# A minibinder against an Arm DNA-binding domain

A lysine projects from a β-strand of the target, an Arm DNA-binding domain-containing protein from Pseudomonadota, offering both a positive charge and a long hydrocarbon stem. Around it lie aromatic and aliphatic side chains and further basic residues. A 93-residue minibinder meets this surface with three strands and two helices. The structures here are models, and every effect on binding is a prediction drawn from them rather than a measurement.

Target sequence: MRLTDIAVKNAKPSEKPTKISDGKGLYLLVHPNGSKYWQAAYRFDGKQKVYSIGTYPAVSLAEARTSLLEMKSLLASGIDPLQQKRL

Starting binder: QKFLELVKKFIELVKKYAEKEGYKNPKADIEPEDGELSIMFYASYKGGLVWFNIFLDEDDENDIQREIENFEKDPDEIIEQFEEMLEFIKKNQ

Predicted starting complex, target first:
Amino acid sequence: MRLTDIAVKNAKPSEKPTKISDGKGLYLLVHPNGSKYWQAAYRFDGKQKVYSIGTYPAVSLAEARTSLLEMKSLLASGIDPLQQKRL
Amino acid sequence: QKFLELVKKFIELVKKYAEKEGYKNPKADIEPEDGELSIMFYASYKGGLVWFNIFLDEDDENDIQREIENFEKDPDEIIEQFEEMLEFIKKNQ
């Protein structure tokens, strides 16, 4: 099920962390303190890993989806996105 | 079933290891996710919340077996994911 901009804006915190999936491994993590984090789950070398994209609203839903595609491009090239440094 | 028994075993293994490594009150929530099963592990470390999500294919009994085997071979991989989370939170604070 895909998120909408309204769903992201209106996501409410609870007593424990929760996640709301956008599909293709992308999800919004809602921290109990109200912070919202964009993350993407993937596999590399048979191991599950989580790539952290950024925080909402600094990173919009559209921007998070673009970052997911960039991450998947690295995976298609045999590169682990976590090991890819910004430098 | 065997799948759910293995998931429960995996959760207990990870929780025990996290406690051993200094993470407080480790917990796991299980959620169905559009043909998958997700497990969110979360705990307290140095006063902050850390978490890690694992996704399993409900139709592949070998998927959970592989996760258990990976954990037994290198349990510190889970700790590395928590550390990445801590660094990410710090950068985006």
């Amino acid at each position: 099920m895909r998120l909408t901009d309204i769903a992201v804006k209106n996501a409410k915190p609870s007593e424990k962390p929760t996640k709301i999936s956008d599909g293709k491994g992308l999800y919004l993590l809602v921290h109990p303190n109200g912070s919202k984090y964009w993350q993407a789950a993937y596999r590399f070398d048979g191991k599950q890993k989580v790539y952290s994209i950024g925080t909402y609203p600094a990173v919009s839903l559209a921007e998070a989806r673009t970052s997911l595609l960039e991450m998947k491009s690295l995976l298609a090239s045999g590169i682990d996105p976590l090991q890819q440094k910004r430098l | 079933q065997k799948f759910l028994e293995l998931v429960k075993k995996f959760i207990e293994l990870v929780k025990k290891y996290a406690e051993k490594e200094g993470y407080k009150n480790p917990k796991a929530d299980i959620e169905p996710e559009d043909g998958e099963l997700s497990i969110m592990f979360y705990a307290s470390y140095k006063g902050g919340l850390v978490w890690f999500n694992i996704f399993l294919d409900e139709d592949d009994e070998n998927d959970i077996q592989r996760e258990i085997e990976n954990f037994e071979k290198d349990p510190d991989e889970i700790i590395e994911q928590f550390e990445e989370m801590l660094e990410f939170i710090k950068k985006n604070q």

Each mutant is made from the best design so far and compared with it. Because mutations arrive in groups, their individual roles can only be inferred.

## E31Q and M40L

The binder's Glu31, on strand 1, forms a salt bridge with the target's Lys19, while Met40, on strand 2, rests against the target's Pro17, Thr18, Lys19 and Leu29. The mutant is predicted to engage the target more strongly than the starting design, and both mutations are kept. Gln31 hydrogen-bonds to the side chain and backbone of Lys19, and Leu40 covers Pro17 and Leu29. An amide can donate to a backbone carbonyl, as a carboxylate cannot, which may repay the lost charge.

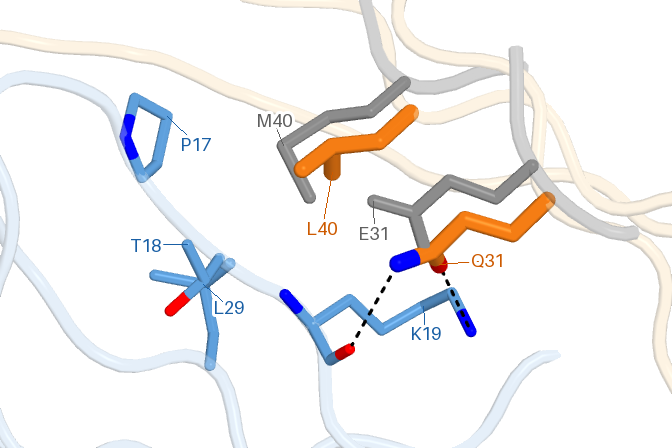
M40L and E31Q beside the target's Pro17, Lys19 and Leu29, with old side chains gray, new ones orange and target residues blue. These views use one predicted model apiece and draw its polar contacts as dashes; the text goes by what most predictions agree on, which may be fewer bonds.

## D29W, Q81W and E84Y

Asp29, on binder strand 1, pairs with the target's Lys16. On helix 3, Gln81 bonds to the backbone of target Gln48, and Glu84 meets target Leu82 and Arg86. With three aromatic replacements, predicted affinity falls. Trp29 lies against the target's Lys16 and Thr18, Trp81 against Lys49, Val50 and Leu82, and Tyr84 against Ser52 and Leu82. The added packing apparently cannot make up for two lost salt bridges.

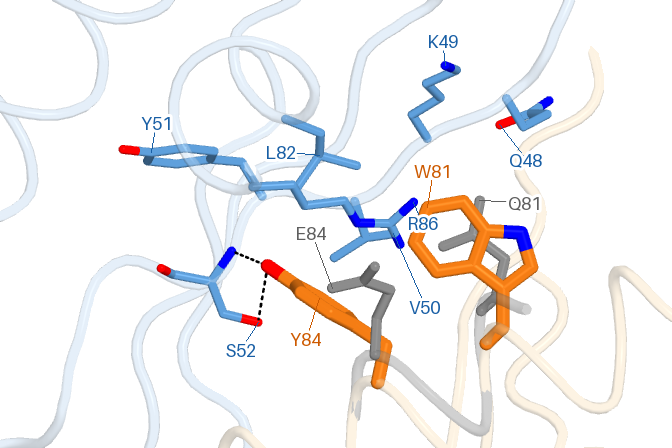
E84Y and Q81W near the target's Val50, Ser52, Leu82 and Arg86.

## E33K, L40F and Q81Y

Glu33, on binder strand 1, binds the target's Lys19 and Ser21; Leu40 covers target Pro17 and Leu29, and Gln81 bonds to the target backbone. The computed verdict is a large loss. Phe40 and Tyr81 preserve the old contacts, but Lys33 makes almost none. Replacing the partner of Lys19 with a like charge is the likeliest cost.

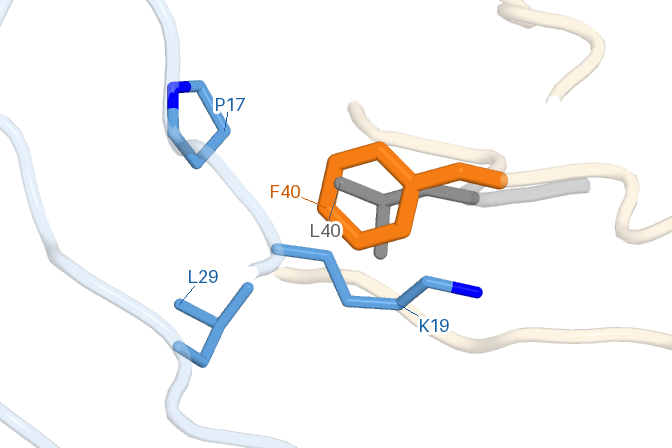
L40F beside the target's Pro17, Lys19 and Leu29.

## E77R and E84P

On binder helix 3, Glu77 and Glu84 pair with the target's Lys47 and Arg86. Mutating them may weaken binding, according to the models. Arg77 still touches Lys47 without an attracting charge, and Pro84 finds no steady partner. Both salt bridges disappear, and proline may also disturb the helix.

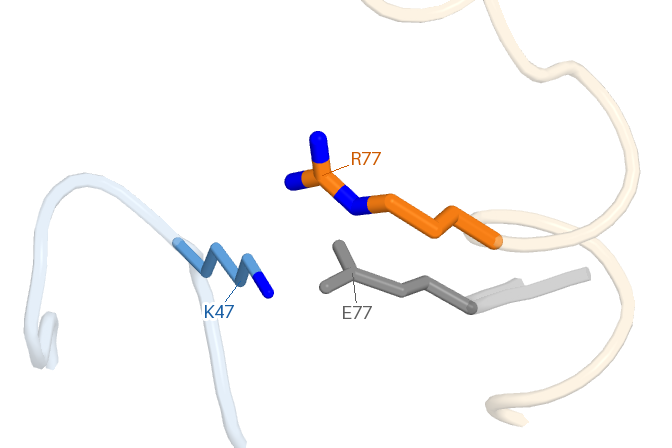
E77R beside the target's Lys47.

## Q31E, E33Q, L40I and Y42F

The binder's Gln31 and Glu33 hold target Lys19, while Leu40 and Tyr42, on strand 2, flank target Pro17. This mutant is predicted to bind far less strongly. Gln33 hydrogen-bonds to Lys19, but Glu31 hardly reaches it, suggesting that amide and acid cannot simply trade places. Ile40 also gives up the target's Leu29, while Phe42 packs as tyrosine did.

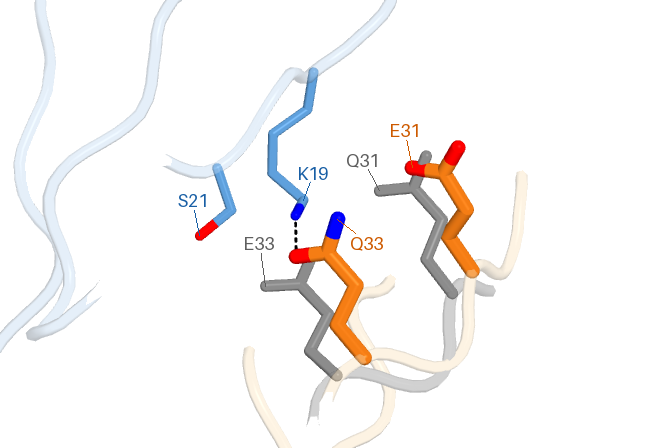
E33Q and Q31E near the target's Lys19 and Ser21.

## D29E, E67Y and N92T

The binder's Asp29 pairs with target Lys16, Glu67 on helix 2 grazes target Arg43, Gly46 and Gln48, and Asn92 on helix 3 touches target Thr55. After these mutations, modelled affinity drops. Glu29 keeps the salt bridge, Thr92 stays against Thr55, and Tyr67 settles on Arg43 and Gln48. Removing an acid near Arg43 may matter, as may hydrogen bonds lost elsewhere to the backbone of the target's Lys19 and Gly46.

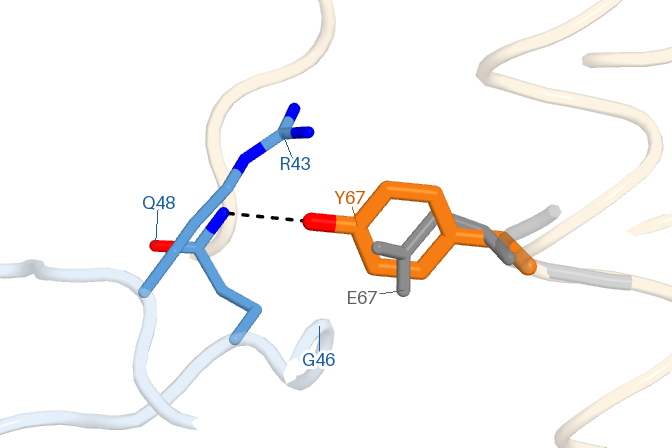
E67Y near the target's Arg43, Gly46 and Gln48.

## L49I, N53Q and F55W

Along binder strand 3, Leu49 touches the target's Pro17, His31 and Pro32, Asn53 touches Lys19 and Tyr27, and Phe55 covers Ala41 while bonding through its backbone to Arg43 and Gln48. The prediction is a loss. Ile49 stays on the prolines and Gln53 bonds to Lys19, but Trp55 leaves Ala41 and loses the backbone bond to Arg43. The indole may be too large for this seat.

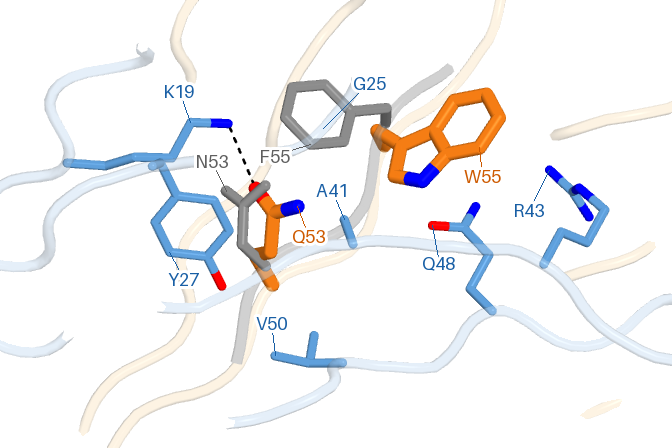
F55W and N53Q among the target's Lys19, Tyr27, Ala41, Arg43 and Gln48.

## L40F, I54G, E77D and F88L

The binder's Leu40 sits on target Pro17 and Leu29, Ile54 of strand 3 on target Gln48, and Glu77 beside target Lys47. Phe88, on helix 3, spans the target's Tyr37, Gln39, Ser52 and Gly54. These mutations are expected to weaken binding. Phe40 adds contact with Lys19, but Gly54 and Asp77 of the binder scarcely reach their partners, and Leu88 retains only Tyr37. The thinner packing probably contributes.

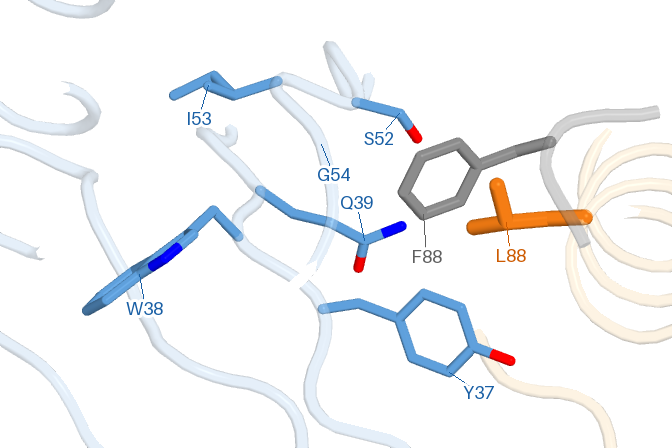
F88L over the target's Tyr37, Gln39, Ser52 and Gly54.

## Q31E and F88L

The binder's Gln31 bonds to target Lys19, and Phe88 lies across the patch around target Tyr37. The double mutant is predicted to engage the target much more weakly. Glu31 again drifts from Lys19, and Leu88 again touches only Tyr37. Branched leucine seems a poor substitute for a flat ring here, though either mutation could dominate the loss.

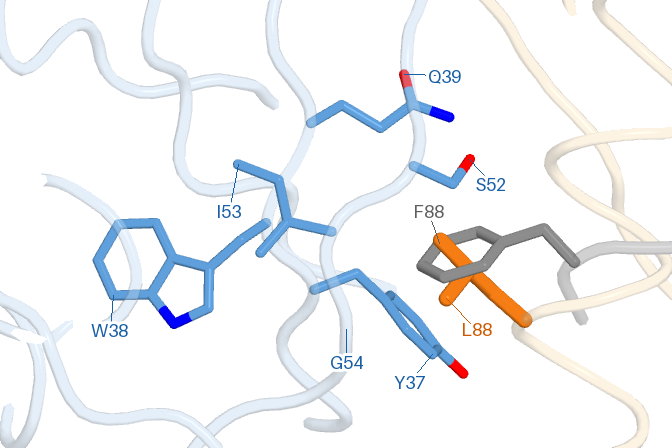
F88L against the target's Tyr37, Gln39 and Ser52.

## L49K and E84R

The binder's Leu49 nestles against target Pro17, His31 and Pro32, and Glu84 pairs with target Arg86. With both made basic, computed affinity declines. Lys49 of the binder keeps His31 but abandons the prolines, and Arg84 touches target Leu82 with no salt bridge. Nonpolar cover for the proline rings is probably missed, and extra positive charge may sit poorly against this basic surface.

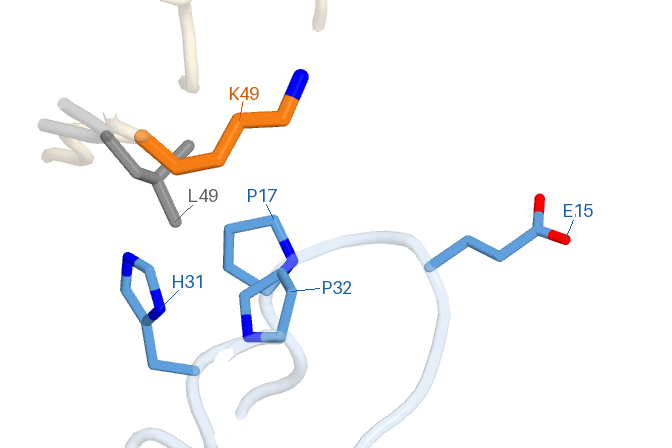
L49K near the target's Pro17, His31 and Pro32.

## N53V, F55Y and E77D

The binder's Asn53 lies against target Lys19 and Tyr27, Phe55 covers target Ala41, and Glu77 pairs with target Lys47. The predicted result is a gain, and all three mutations are carried forward. Val53 offers the same lysine and tyrosine a nonpolar surface on a side chain well suited to strands. Tyr55 keeps Ala41 and both backbone bonds while reaching target Gly25, and Asp77 preserves the salt bridge. A better fit along strand 3 is a plausible explanation.

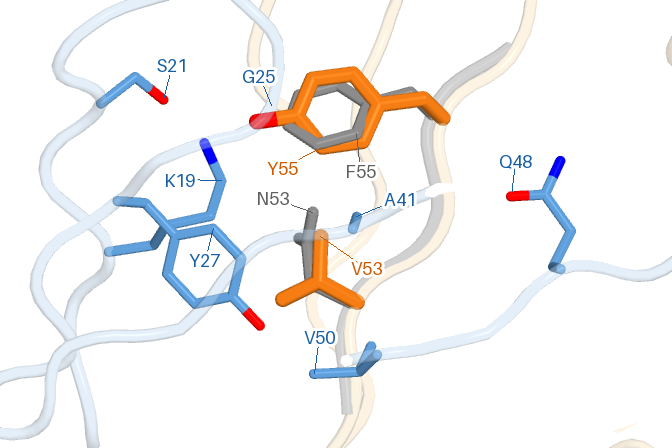
F55Y and N53V among the target's Lys19, Gly25, Tyr27 and Ala41.

## L40G, E67R and D77E

In the updated binder, Leu40 covers target Pro17, Thr18 and Leu29, Glu67 bonds to target Gln48, and Asp77 pairs with target Lys47. The models suggest that these mutations make binding far weaker. Gly40 has no lasting contact, Arg67 brings a like charge close to the target's Arg43, and Glu77 touches Lys47 without a salt bridge. Lost packing and repulsion probably compound each other.

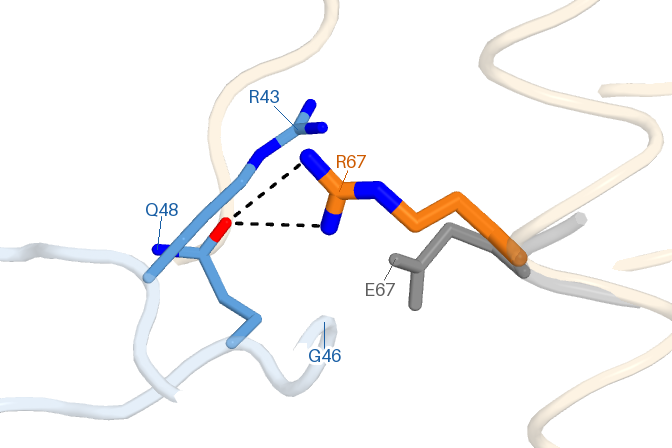
E67R near the target's Arg43 and Gln48.

## Q31D, L40E and E84G

The binder's Gln31 holds target Lys19, Leu40 covers the neighboring nonpolar patch, and Glu84 pairs with target Arg86. The mutant is predicted to bind less strongly. Asp31 forms a salt bridge with Lys19 but no backbone bond, while Glu40 and Gly84 make only glancing contact. Even on a basic target, a carboxylate appears ill suited to covering proline and leucine.

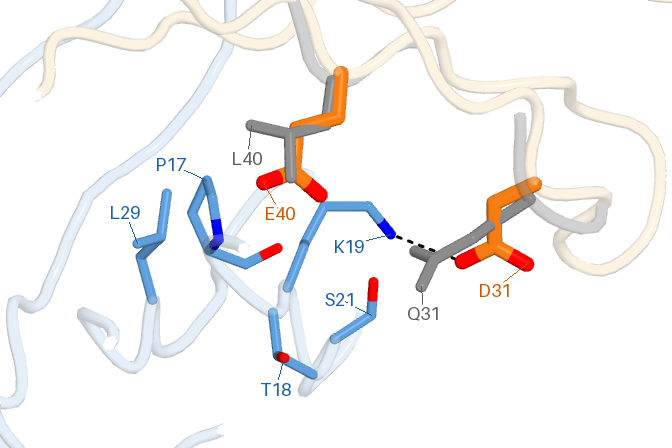
L40E and Q31D beside the target's Pro17, Lys19 and Leu29.

## D29S, E33L and M85I

The binder's Asp29 and Glu33 pair with target Lys16 and Lys19, while Met85, on helix 3, brushes target Gln39 and Ser52. Once they are replaced, predicted affinity falls. Ser29 has no steady partner, Leu33 only skims the target's Ser21, and Ile85 remains marginal. Losing both salt bridges from strand 1 is the simplest explanation.

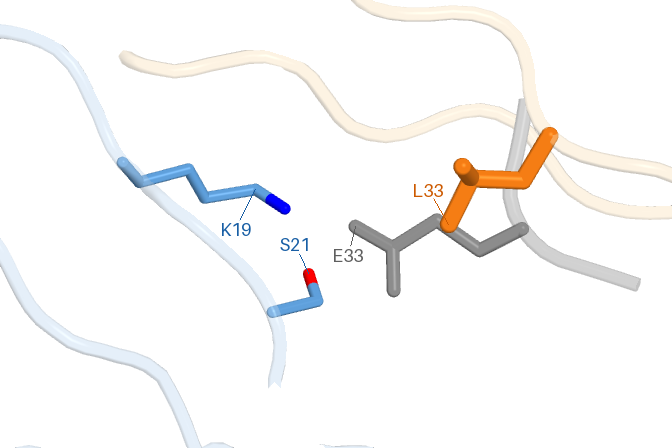
E33L near the target's Lys19 and Ser21.

## W51M, E72K, Q81M and E84Q

Trp51, on binder strand 3, contacts the target's Leu29, His31, Tyr37 and Gln39, whereas Glu72, on helix 2, has no steady partner. The binder's Gln81 bonds to the backbone of target Gln48 and Val50, and Glu84 pairs with target Arg86. The computed outcome is a gain, and all four mutations are retained.

Met51 rests on the target's Pro17 and Leu29, and Met81 on Val50, while Lys72 and Gln84 contribute little or no contact. Elsewhere, the binder's Tyr55 gains hydrogen bonds to target Lys19 and Ser21, and the backbone of Leu49 bonds to target His31. Flexible methionines may let the binder settle better, though the contacts alone do not explain the gain.

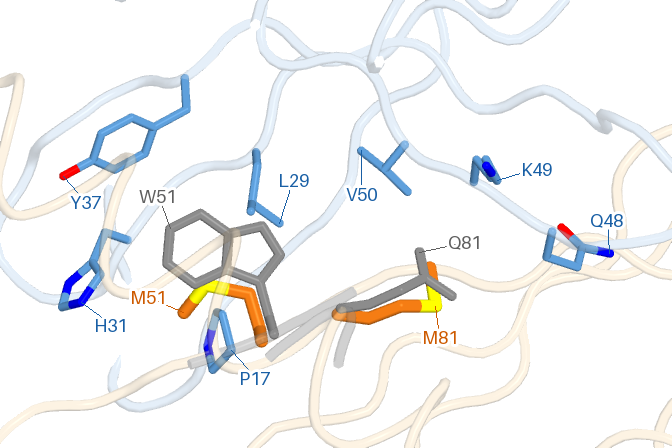
W51M and Q81M near the target's Pro17, Leu29, Tyr37 and Val50.

## E67K and F88Y

The binder's Glu67 now forms a salt bridge with target Arg43, and Phe88 still spans the patch around target Tyr37. These mutations are expected to weaken binding greatly. Lys67 confronts Arg43 with a like charge, and Tyr88 bonds to the backbone of target Gly54 but leaves Tyr37 and Gln39. Repulsion and a displaced ring may both contribute.

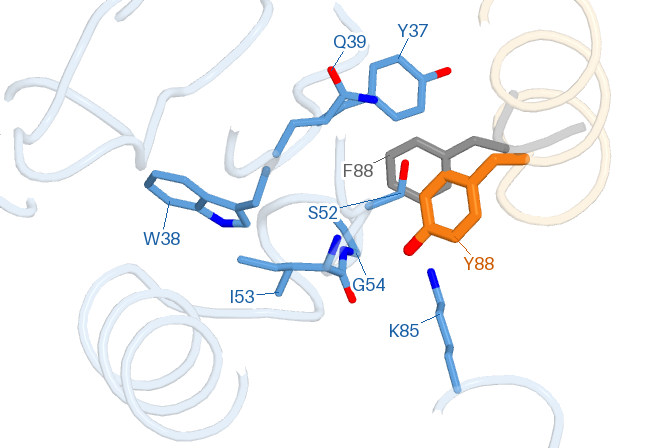
F88Y near the target's Tyr37, Gln39, Ser52 and Gly54.

## L49F, D74N and I89Y

The binder's Leu49 touches target Pro17 and Pro32 and bonds to His31, Asp74 in a loop grazes target Lys47, and Ile89 on helix 3 meets target Tyr37. The mutant is predicted to engage the target far less strongly. Phe49 keeps the prolines but loses the backbone bond, Asn74 has no lasting contact, and Tyr89 stays on Tyr37. The binder's Met85 also loses its packing on target Leu29 and Tyr37, so the larger rings may be displacing their neighbors.

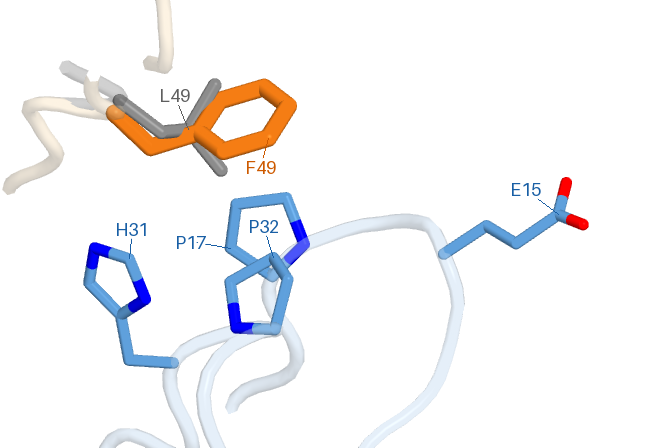
L49F beside the target's Pro17, His31 and Pro32.

## Y42F, E67M and Q84D

The binder's Tyr42 lies on target Lys16 and Pro17, Glu67 pairs with target Arg43, and Gln84 skims target Val50 and Leu82. With these mutations, modelled affinity falls sharply. Phe42 packs as before and Asp84 remains peripheral, while Met67 trades the salt bridge for contact with target Gln48. That trade may be costly, and the binder's Gln31 and Tyr55 each lose a hydrogen bond to target Lys19.

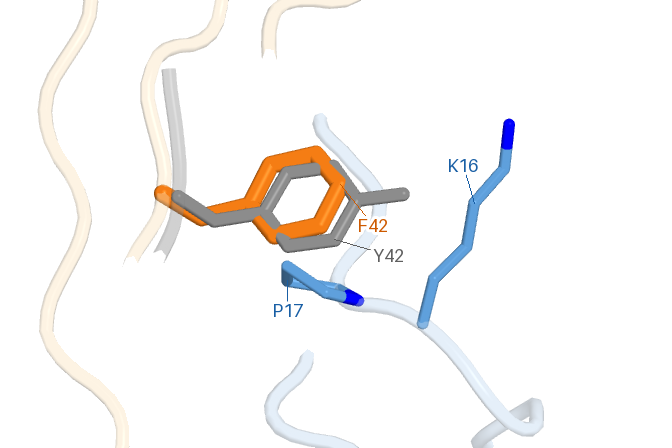
Y42F beside the target's Lys16 and Pro17.

## What the target asks of a binder

The best design overall carries E31Q, M40L, W51M, N53V, F55Y, E72K, E77D, Q81M and E84Q. It is predicted to bind far better than the starting design, with a confidently modelled interface.

Final binder: QKFLELVKKFIELVKKYAEKEGYKNPKADIQPEDGELSILFYASYKGGLVMFVIYLDEDDENDIQREIENFKKDPDDIIEMFEQMLEFIKKNQ

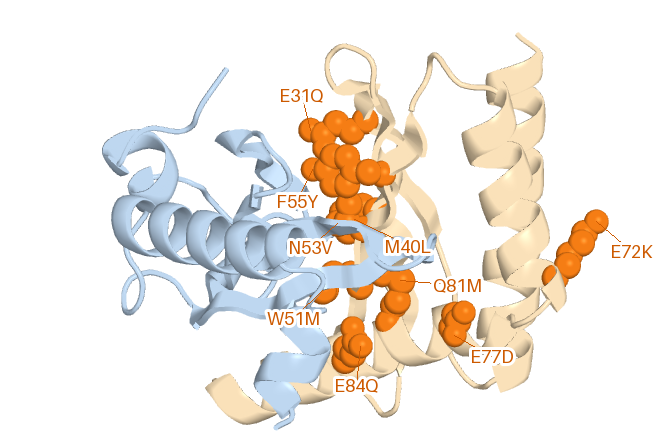
The final complex, with the target pale blue, the binder pale orange and side chains that differ from the start shown as orange spheres.

The predictions favor surrounding the target's Lys19 with complementary binder groups: an amide at 31, a carboxylate at 33, hydroxyls from Ser38 and Tyr55, and Val53 against its stem. They also favor acids at binder positions 29, 63, 67 and 77, facing the target's Lys16, Arg43 and Lys47, although the salt bridge to Arg86 appears dispensable.

For packing, the models prefer the binder's Leu40, Tyr42, Leu49 and Met51 around target Pro17, and Met81 on target Val50. Near target Tyr37 they favor the binder's Met85 and Ile89, with the plain aromatic ring of Phe88. The backbone of binder residue 55 ties strand 3 to the target's Arg43 and Gln48.

With the caution that no mutation is tested alone, the predictions argue against positive charge at binder positions 33, 67 and 77, acids at 31, glycine or charge at 40, and any of the tested replacements at 49 or 88. Larger rings that merely add contact bring no predicted gain in these mutants; moderate nonpolar side chains and well-placed polar groups fare better.